# A minibinder for a Flavobacteriia response regulatory domain-containing protein

The target was a response regulatory domain-containing protein from Flavobacteriia.

Target sequence: MKSQVRFVLVDDDAINNMLSEILIEDEFPGVKIISFIDPEDAIEYLSSTDTTEENEKTFLFLDINMPLMTGWEFLERLEQNKIQMKDSFFIYMLSSSVNKDDVDKSAMNSNVVSFVEKPLNFEFLSQLSTTFSLK

Starting binder sequence: SETERILERLSPAESRAQMEILAGEILQLFRDIRKISPRGERRALVEEFAGYFAEVESAKQLYGVLKLAEEAYGRALPDWRRRQ

Predicted starting complex, target first:
């Protein structure tokens, strides 16, 4: 049985979420995608006892620069709420601009796979597919 | 245009709702050309318009992007507007 995959997108800009969805849908036809413009809704969703199926891989694309709660504060909230980031959670920190602090923090956080500059592109998604054997 | 004037007058909540509708129309157009376009050509167009999406800040601007997308993708969808 193939592992199930879901993409969870958290970005206060609905247009960025929609653009990411079209790119992900094209690379991974039929994949489960859930998006949030309100990070509190995303935290509630991820805190649910029924959101993670056994052996499901979760790719969390998390925007850093959200005005009421940064992506870094979002991660702190997940840890404070004792949400288990199982070996099946793979977190990418997203930003429209590259700065050294965010890149360094992404590299130092053991829960974060990497920093990614927005917008997503097919080269990145293809590399992700290969790395995690998703096709 | 009258559409652009209407879009400029929206409240913040109305503007956000209208932008989501417009983005959905653009996404549907991308899905429609997926059915008939070579994968490489489709992906190049999607990435070109990703750049435009990254720059929009208003419903009026996104309406402009939709019009560009309709013009660009109309040539790839012969039955989309004219039943070619």
């Amino acid at each position: 049985m193939k592992s199930q995959v879901r993409f969870v997108l958290v970005d206060d800009d609905a247009i960025n979420n929609m653009l990411s969805e079209i790119l992900i849908e094209d690379e991974f036809p039929g994949v489960k995608i859930i998006s949030f413009i309100d990070p509190e809704d995303a935290i509630e969703y991820l805190s649910s006892t029924d959101t993670t199926e056994e052996n499901e891989k979760t790719f969390l694309f998390l925007d850093i620069n959200m005005p009421l709660m940064t992506g870094w504060e979002f991660l702190e909230r997940l840890e404070q709420n004792k949400i288990q980031m199982k070996d099946s959670f793979f977190i990418y920190m997203l930003s429209s601009s590259v700065n050294k602090d965010d890149v360094d923090k992404s590299a130092m956080n053991s829960n974060v796979v990497s920093f990614v500059e927005k917008p997503l592109n097919f080269e990145f998604l293809s590399q992700l597919s290969t790395t995690f054997s998703l096709k | 245009s009258e559409t652009e004037r209407i879009l400029e007058r929206l409240s913040p909540a109305e503007s956000r709702a209208q932008m989501e509708i417009l983005a959905g129309e653009i996404l549907q157009l991308f899905r429609d050309i997926r059915k008939i376009s070579p994968r490489g050509e489709r992906r190049a167009l999607v990435e070109e318009f990703a750049g435009y999406f990254a720059e929009v800040e208003s419903a009026k601007q996104l309406y402009g992007v939709l019009k560009l997308a309709e013009e660009a993708y109309g040539r790839a969808l012969p039955d989309w507007r004219r039943r070619q």

Every structure and outcome described here was predicted by computation, and none was measured.

## Trial 1: A to W at position 23

With W23 in helix 2, the design was expected to bind about as well as before, and the mutation was not kept. A23 had rested against target I15, whereas the indole reached target A14, N17 and M18. The binder shifted, gaining packing but losing a salt bridge and backbone hydrogen bonds, effects that may have cancelled.

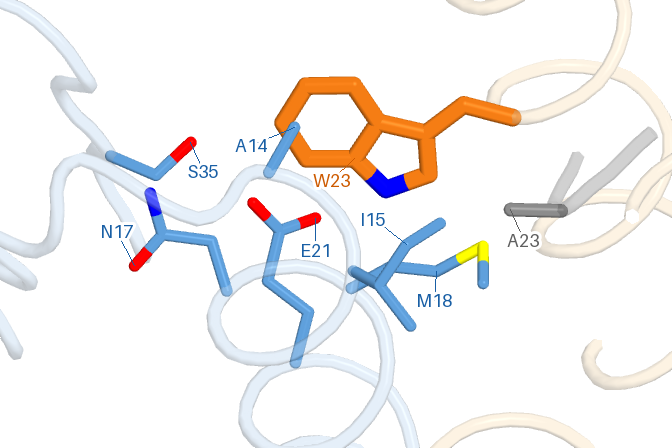
A to W at position 23, with the old side chain gray, the new one orange and target residues, including A14, I15, N17 and M18, blue. Only one of the repeated predictions is pictured each time, with dashes for its possible hydrogen bonds; the discussion ignores those that don't recur across predictions.

## Trial 2: R to K at position 31

The K31 variant was expected to be a weaker binder and was dropped. In helix 2, R31 had formed a salt bridge with target E25. Lysine kept the charge but perhaps lacked the necessary reach; the variant could not be placed reliably, so its contacts were unknown.

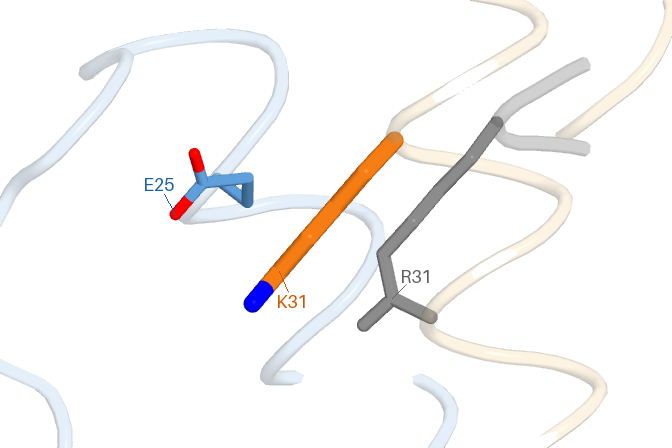
R to K at position 31, beside target E25.

## Trial 3: E to Q at position 20, Y to K at position 52

Together, Q20 and K52 were expected to make a much stronger binder, which became the best design so far. In helix 2, E20 had lain against target A14, while Q20 only grazed target A14 and I37. Position 52, in helix 3, had no steady contact before or after.

Binder I26, L27 and V46 gained contacts with target M18, E21 and I22, respectively, though other contacts disappeared. Both mutations made the binder more positive, which may have suited this acidic target, but neither was tested alone.

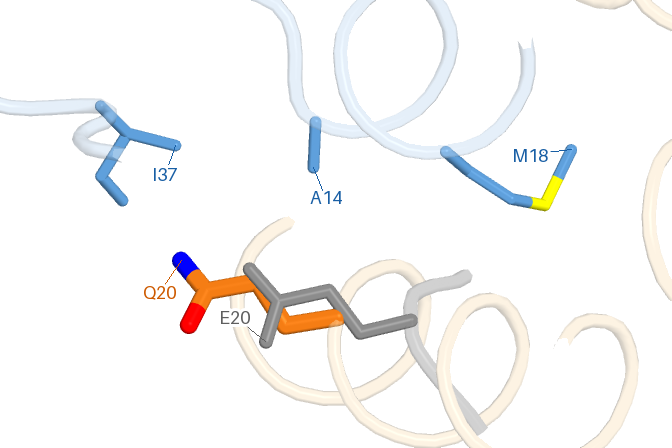
E to Q at position 20, with target A14, M18 and I37.

## Trial 4: A to S at position 23, R to A at position 39, R to K at position 43

This combination was expected to be a much weaker binder and was discarded. S23 preserved alanine's contact with target M18. In helix 3, A39 lost the salt bridge to target E27, and K43 still paired with target E27 but no longer with D26. Poorer pairing with these carboxylates was a plausible cause.

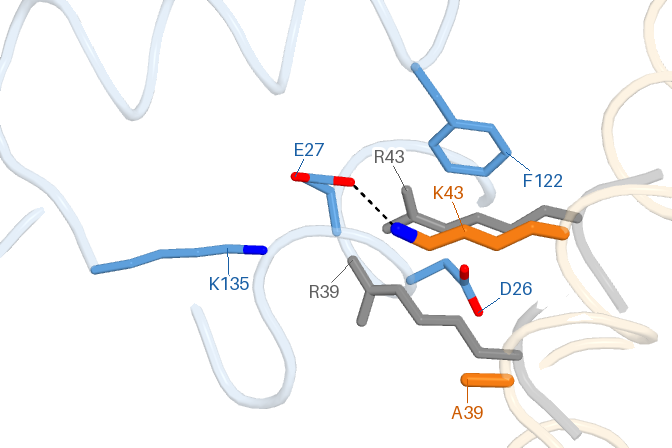
R to K at position 43 and R to A at position 39, with target D26, E27, F122 and K135.

## Trial 5: R to Y at position 39

Y39 left the expected binding essentially unchanged and was not adopted. R39 had paired with target E27 while lying near the like charge of target K135; tyrosine merely brushed target D26. Losing an attraction and a repulsion together may have cost little.

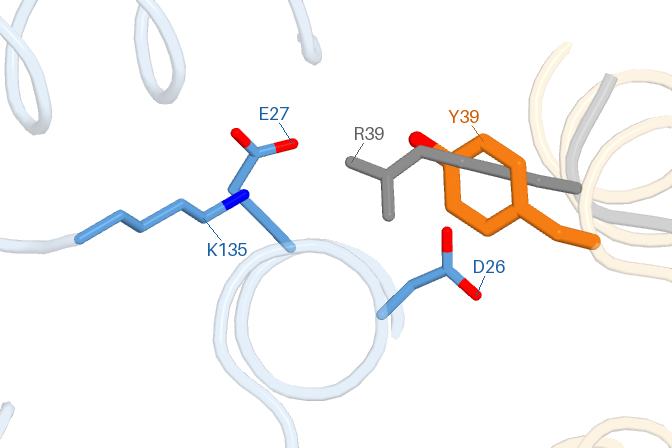
R to Y at position 39, near target D26, E27 and K135.

## Trial 6: L to K at position 27, F to M at position 30

A much weaker binder was expected from these helix 2 mutations, and neither was kept. K27 retained leucine's contacts with target M18, E21 and I22 and added a salt bridge to E21. M30 met target I22, as F30 had. The contacts did not explain the decline, although a charge beside nonpolar residues or the loss of a rigid ring could have been costly.

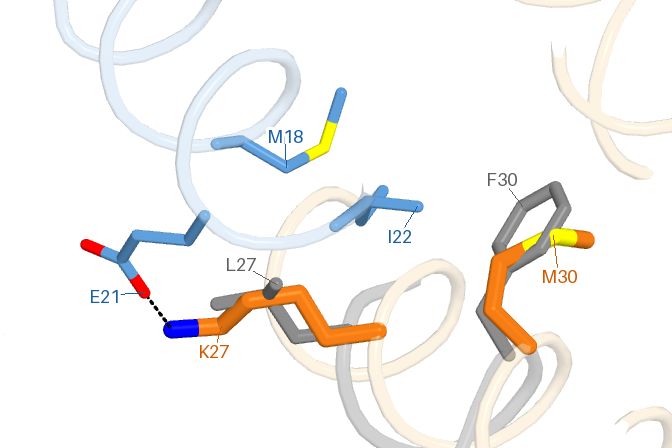
L to K at position 27 and F to M at position 30, with target M18, E21 and I22.

## Trial 7: L to K at position 27, E to S at position 47, L to N at position 62

The resulting design was expected to be a far weaker binder and was set aside. K27 again added a salt bridge to target E21. However, S47 in helix 3 kept little of glutamate's contact with target F122, and N62 in helix 4 lost leucine's contact with target I15. The new ion pair apparently could not compensate for replacing nonpolar side chains.

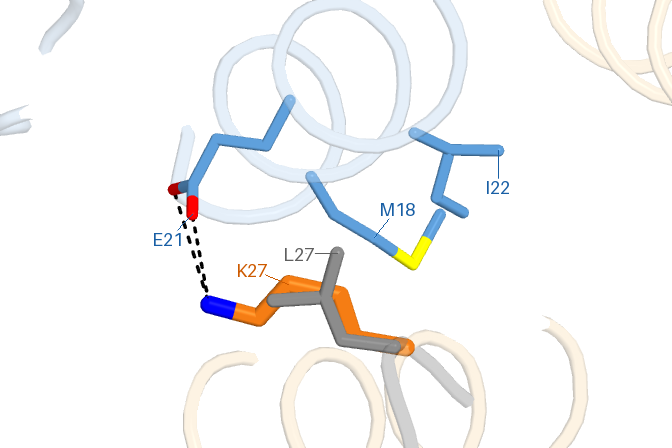
L to K at position 27, with target M18, E21 and I22.

## Trial 8: M to Y at position 19, R to K at position 43

With Y19 and K43, the binder was expected to be much weaker, and the pair was rejected. In helix 2, Y19 touched target I15 as methionine had. K43 stayed against target F122 but lost arginine's salt bridges to target D26 and E27. This suggested that the broad guanidinium group mattered beyond its charge, though tyrosine may also have contributed.

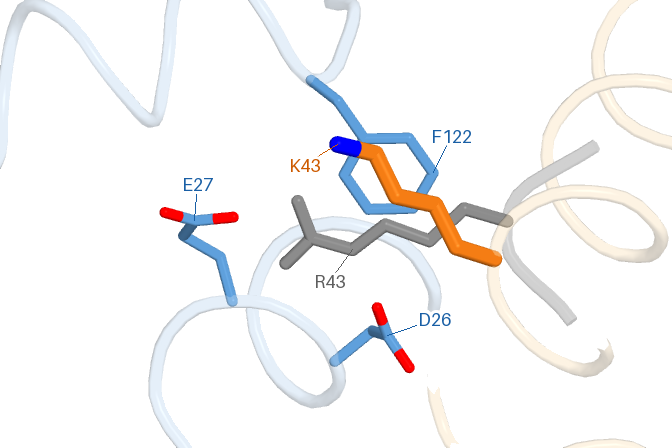
R to K at position 43, with target D26, E27 and F122.

## Trial 9: R to H at position 34, R to K at position 39, R to L at position 43

Replacing these arginines was expected to give a much weaker binder, so they stayed. R34 in helix 2 had paired with target E25, R39 with target E27, and R43 with target D26 and E27. No reliable bound arrangement emerged for the variant, possibly because too little positive charge faced this acidic stretch.

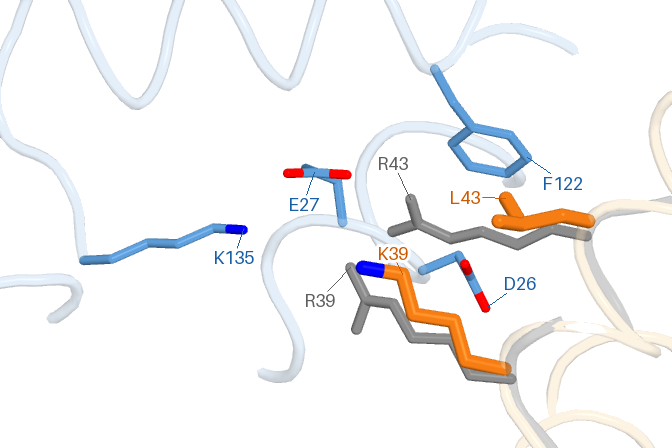
R to L at position 43 and R to K at position 39, laid onto the earlier design's pose, with target D26, E27, F122 and K135.

## Trial 10: R to N at position 39, A to I at position 50

The design with N39 and I50 was expected to be a comparable binder and was not carried forward. N39 gave up the salt bridge to target E27. In helix 3, A50 had scarcely reached target L19, while I50 nestled among target L19, I22, L23 and P119. There seemed to be room for a larger side chain, but the added packing brought no net gain in this pairing.

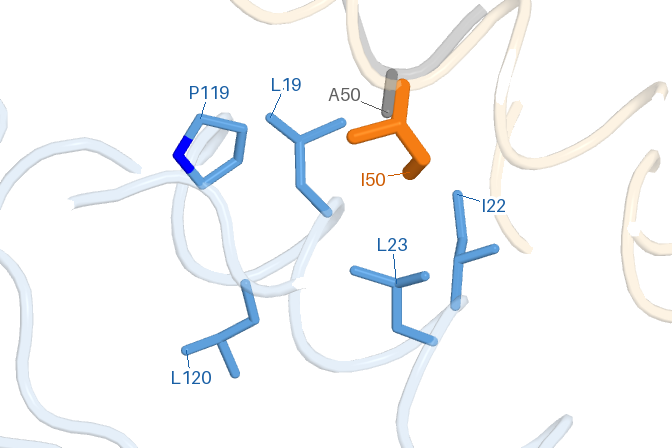
A to I at position 50, with target L19, I22, L23 and P119.

## Trial 11: A to R at position 17, R to P at position 42

R17 and P42 were expected to yield a far weaker binder and were dropped. Position 17, in helix 2, made no steady contact in either form. P42 lost arginine's salt bridge to target D26, and binder L27 parted from target I22. Lacking a backbone amide hydrogen, proline may also have disturbed helix 3.

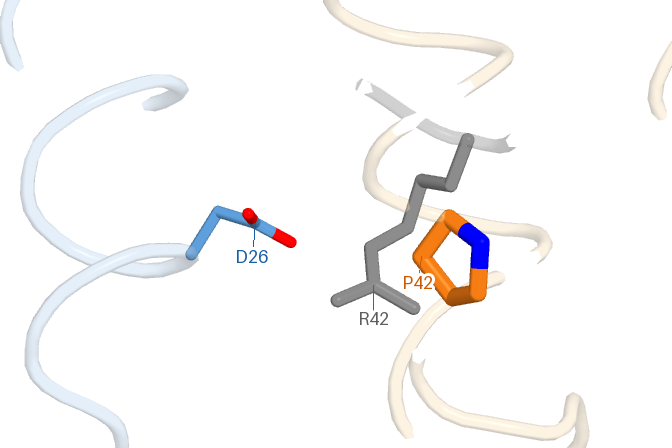
R to P at position 42, beside target D26.

## Trial 12: E to K at position 47, L to I at position 62

This pair was expected to make a weaker binder and was not retained. K47 only skimmed target F122, against which E47 had rested, while I62 kept leucine's contact with target I15. Looser packing or isoleucine's different branching may have been responsible; adding positive charge did not guarantee a gain.

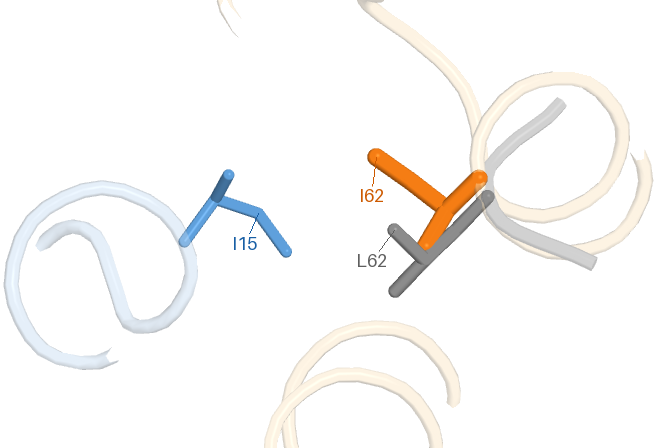
L to I at position 62, beside target I15.

## Trial 13: A to N at position 50

N50 alone was expected to produce a much stronger binder, and the variant became the best design so far. Where alanine had hardly reached target L19, asparagine lay against it and formed a hydrogen bond to its backbone. A compact amide able to do both probably accounted for the gain.

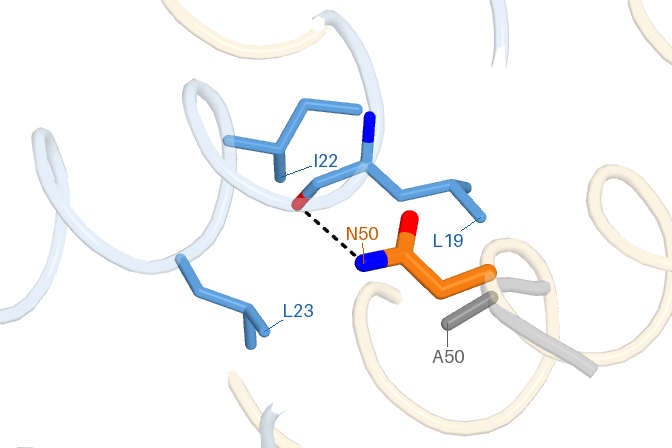
A to N at position 50, with target L19, I22 and L23.

## Trial 14: R to Y at position 42

The Y42 variant was expected to be neither a stronger nor a weaker binder and was not kept. Tyrosine still leaned on target D26, without arginine's salt bridge. Binder R31 gained a salt bridge to target E21, while binder N50 lost its hydrogen bond to target L19. Such exchanges may have balanced out.

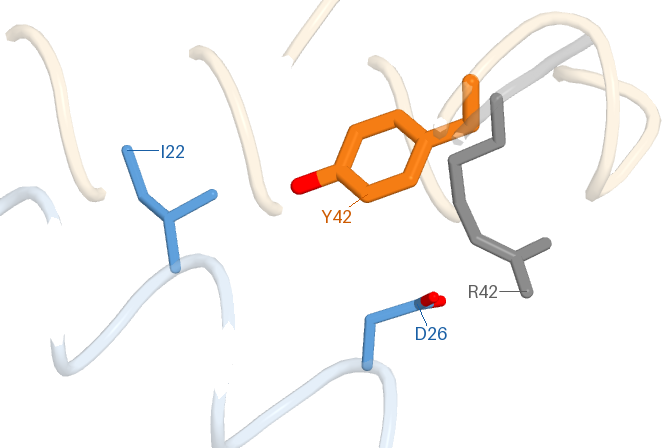
R to Y at position 42, with target I22 and D26.

## Trial 15: R to Y at position 42, N to A at position 50, P to G at position 78

These mutations together were expected to give a stronger binder, which became the best design so far. Y42 again touched target D26 without a salt bridge. A50 remained against target L19 but lacked asparagine's hydrogen bond, and position 78 in helix 4 had no steady contact before or after.

That hydrogen bond had already vanished alongside Y42 in trial 14, so giving up N50 may have cost little. The contacts did not explain the improvement, and the effects of A50 and G78 could not be separated.

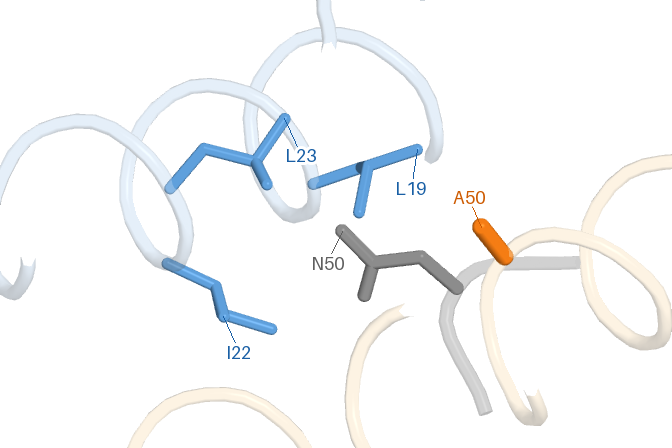
N to A at position 50, with target L19, I22 and L23.

## Trial 16: Q to V at position 20, A to K at position 50

A binder of similar strength was expected with V20 and K50, and neither was adopted. V20 loosened glutamine's contact with target I37. K50 kept the contact with target L19, reached target P119 and hydrogen-bonded to the backbone of target L120. Losses elsewhere, including the salt bridge from binder R34 to target D26, may have offset these gains.

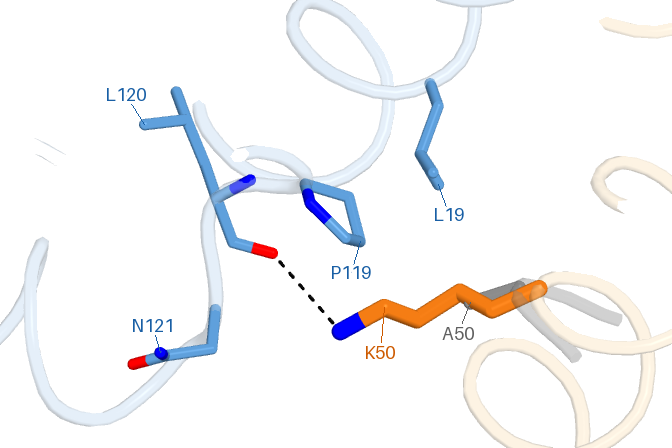
A to K at position 50, with target L19, P119, L120 and N121.

## Trial 17: F to L at position 30, R to N at position 43, F to I at position 53

This variant was expected to be a much weaker binder and was rejected. L30 retained little of phenylalanine's contact with target I22, and N43 lost the salt bridges to target D26 and E27. In helix 3, F53 had spanned target I15, M18 and L19, but I53 reached only L19. Reduced nonpolar coverage and lost charge pairing could both have mattered.

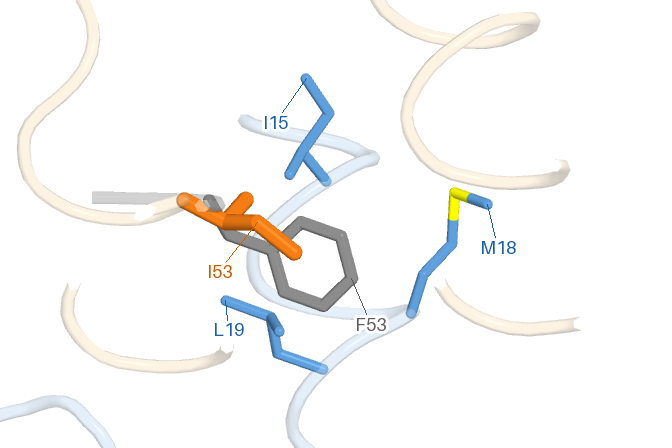
F to I at position 53, with target I15, M18 and L19.

## Trial 18: A to D at position 23, A to K at position 50, F to L at position 53

Combining D23, K50 and L53 was expected to make a far weaker binder, and none was kept. D23 met target I15 instead of A14 and M18, L53 lost phenylalanine's contact with target M18, and K50 extended beyond target L19 to P119 and N121. Since K50 had been tolerated in trial 16, the carboxylate on a nonpolar surface and the missing ring were likelier causes.

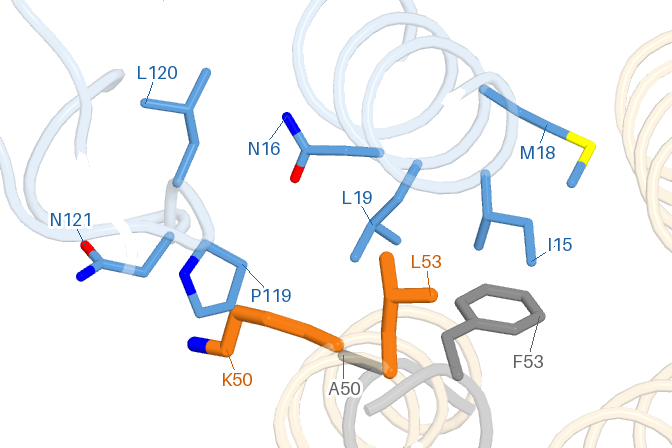
F to L at position 53 and A to K at position 50, with target I15, M18, L19, P119 and N121.

## Trial 19: F to L at position 30, R to F at position 43, V to I at position 46

With L30, F43 and I46, a much weaker binder was expected, and the variant was discarded. Positions 30 and 46 both lost contact with target I22, although I46 in helix 3 still met target L23 and F122. F43 lay against target D26 and F122 but could not reproduce arginine's salt bridges, a loss that probably contributed.

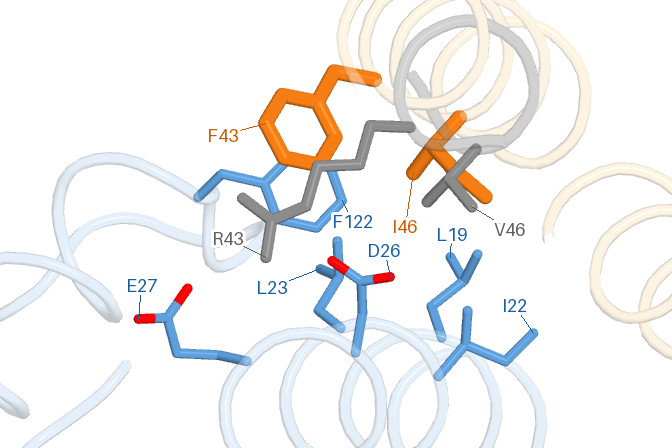
V to I at position 46 and R to F at position 43, with target I22, L23, D26, E27 and F122.

## The final design: Q20, Y42, K52 and G78

The best design overall came from trial 15. It carried E to Q at position 20, R to Y at position 42, Y to K at position 52 and P to G at position 78. Its interface was predicted with confidence, and it was expected to be a much stronger binder than the starting design.

Final binder sequence: SETERILERLSPAESRAQMQILAGEILQLFRDIRKISPRGEYRALVEEFAGKFAEVESAKQLYGVLKLAEEAYGRALGDWRRRQ

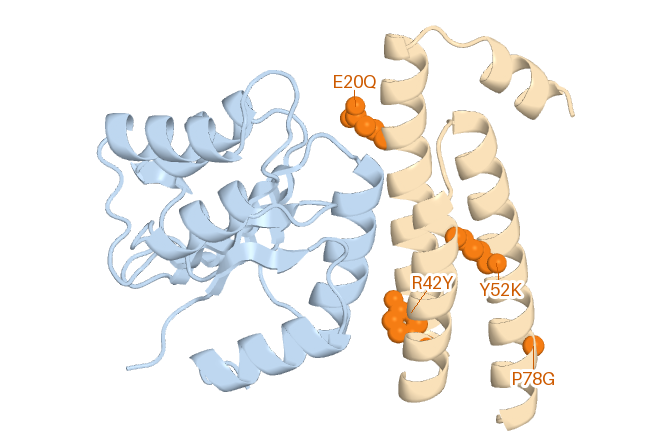
The final complex, with the target pale blue, the binder pale orange and side chains that differ from the start as orange spheres.

## What the predictions favored

The predictions favored nonpolar coverage of target I15, M18, L19, I22 and L23 by binder M19, A23, I26, L27, F30, V46, F53, V56 and L62. Variants with polar residues at binder positions 23, 27 or 62, or without the rings at 30 or 53, fared poorly, though all carried several mutations.

Opposite target E21, E25, D26 and E27, arginines at binder positions 31, 34 and 43 supplied salt bridges. Lysine alone fell short at 31, and every combination replacing R43 was predicted to bind much more weakly.

Binder positions 39, 42 and 50 were more permissive: tyrosine was tolerated at 39 and 42, and asparagine helped at 50 while R42 was present. Q20 and K52 were favored as a pair. The predictions argued against combinations that put proline into helix 3 or traded established nonpolar side chains for an extra salt bridge.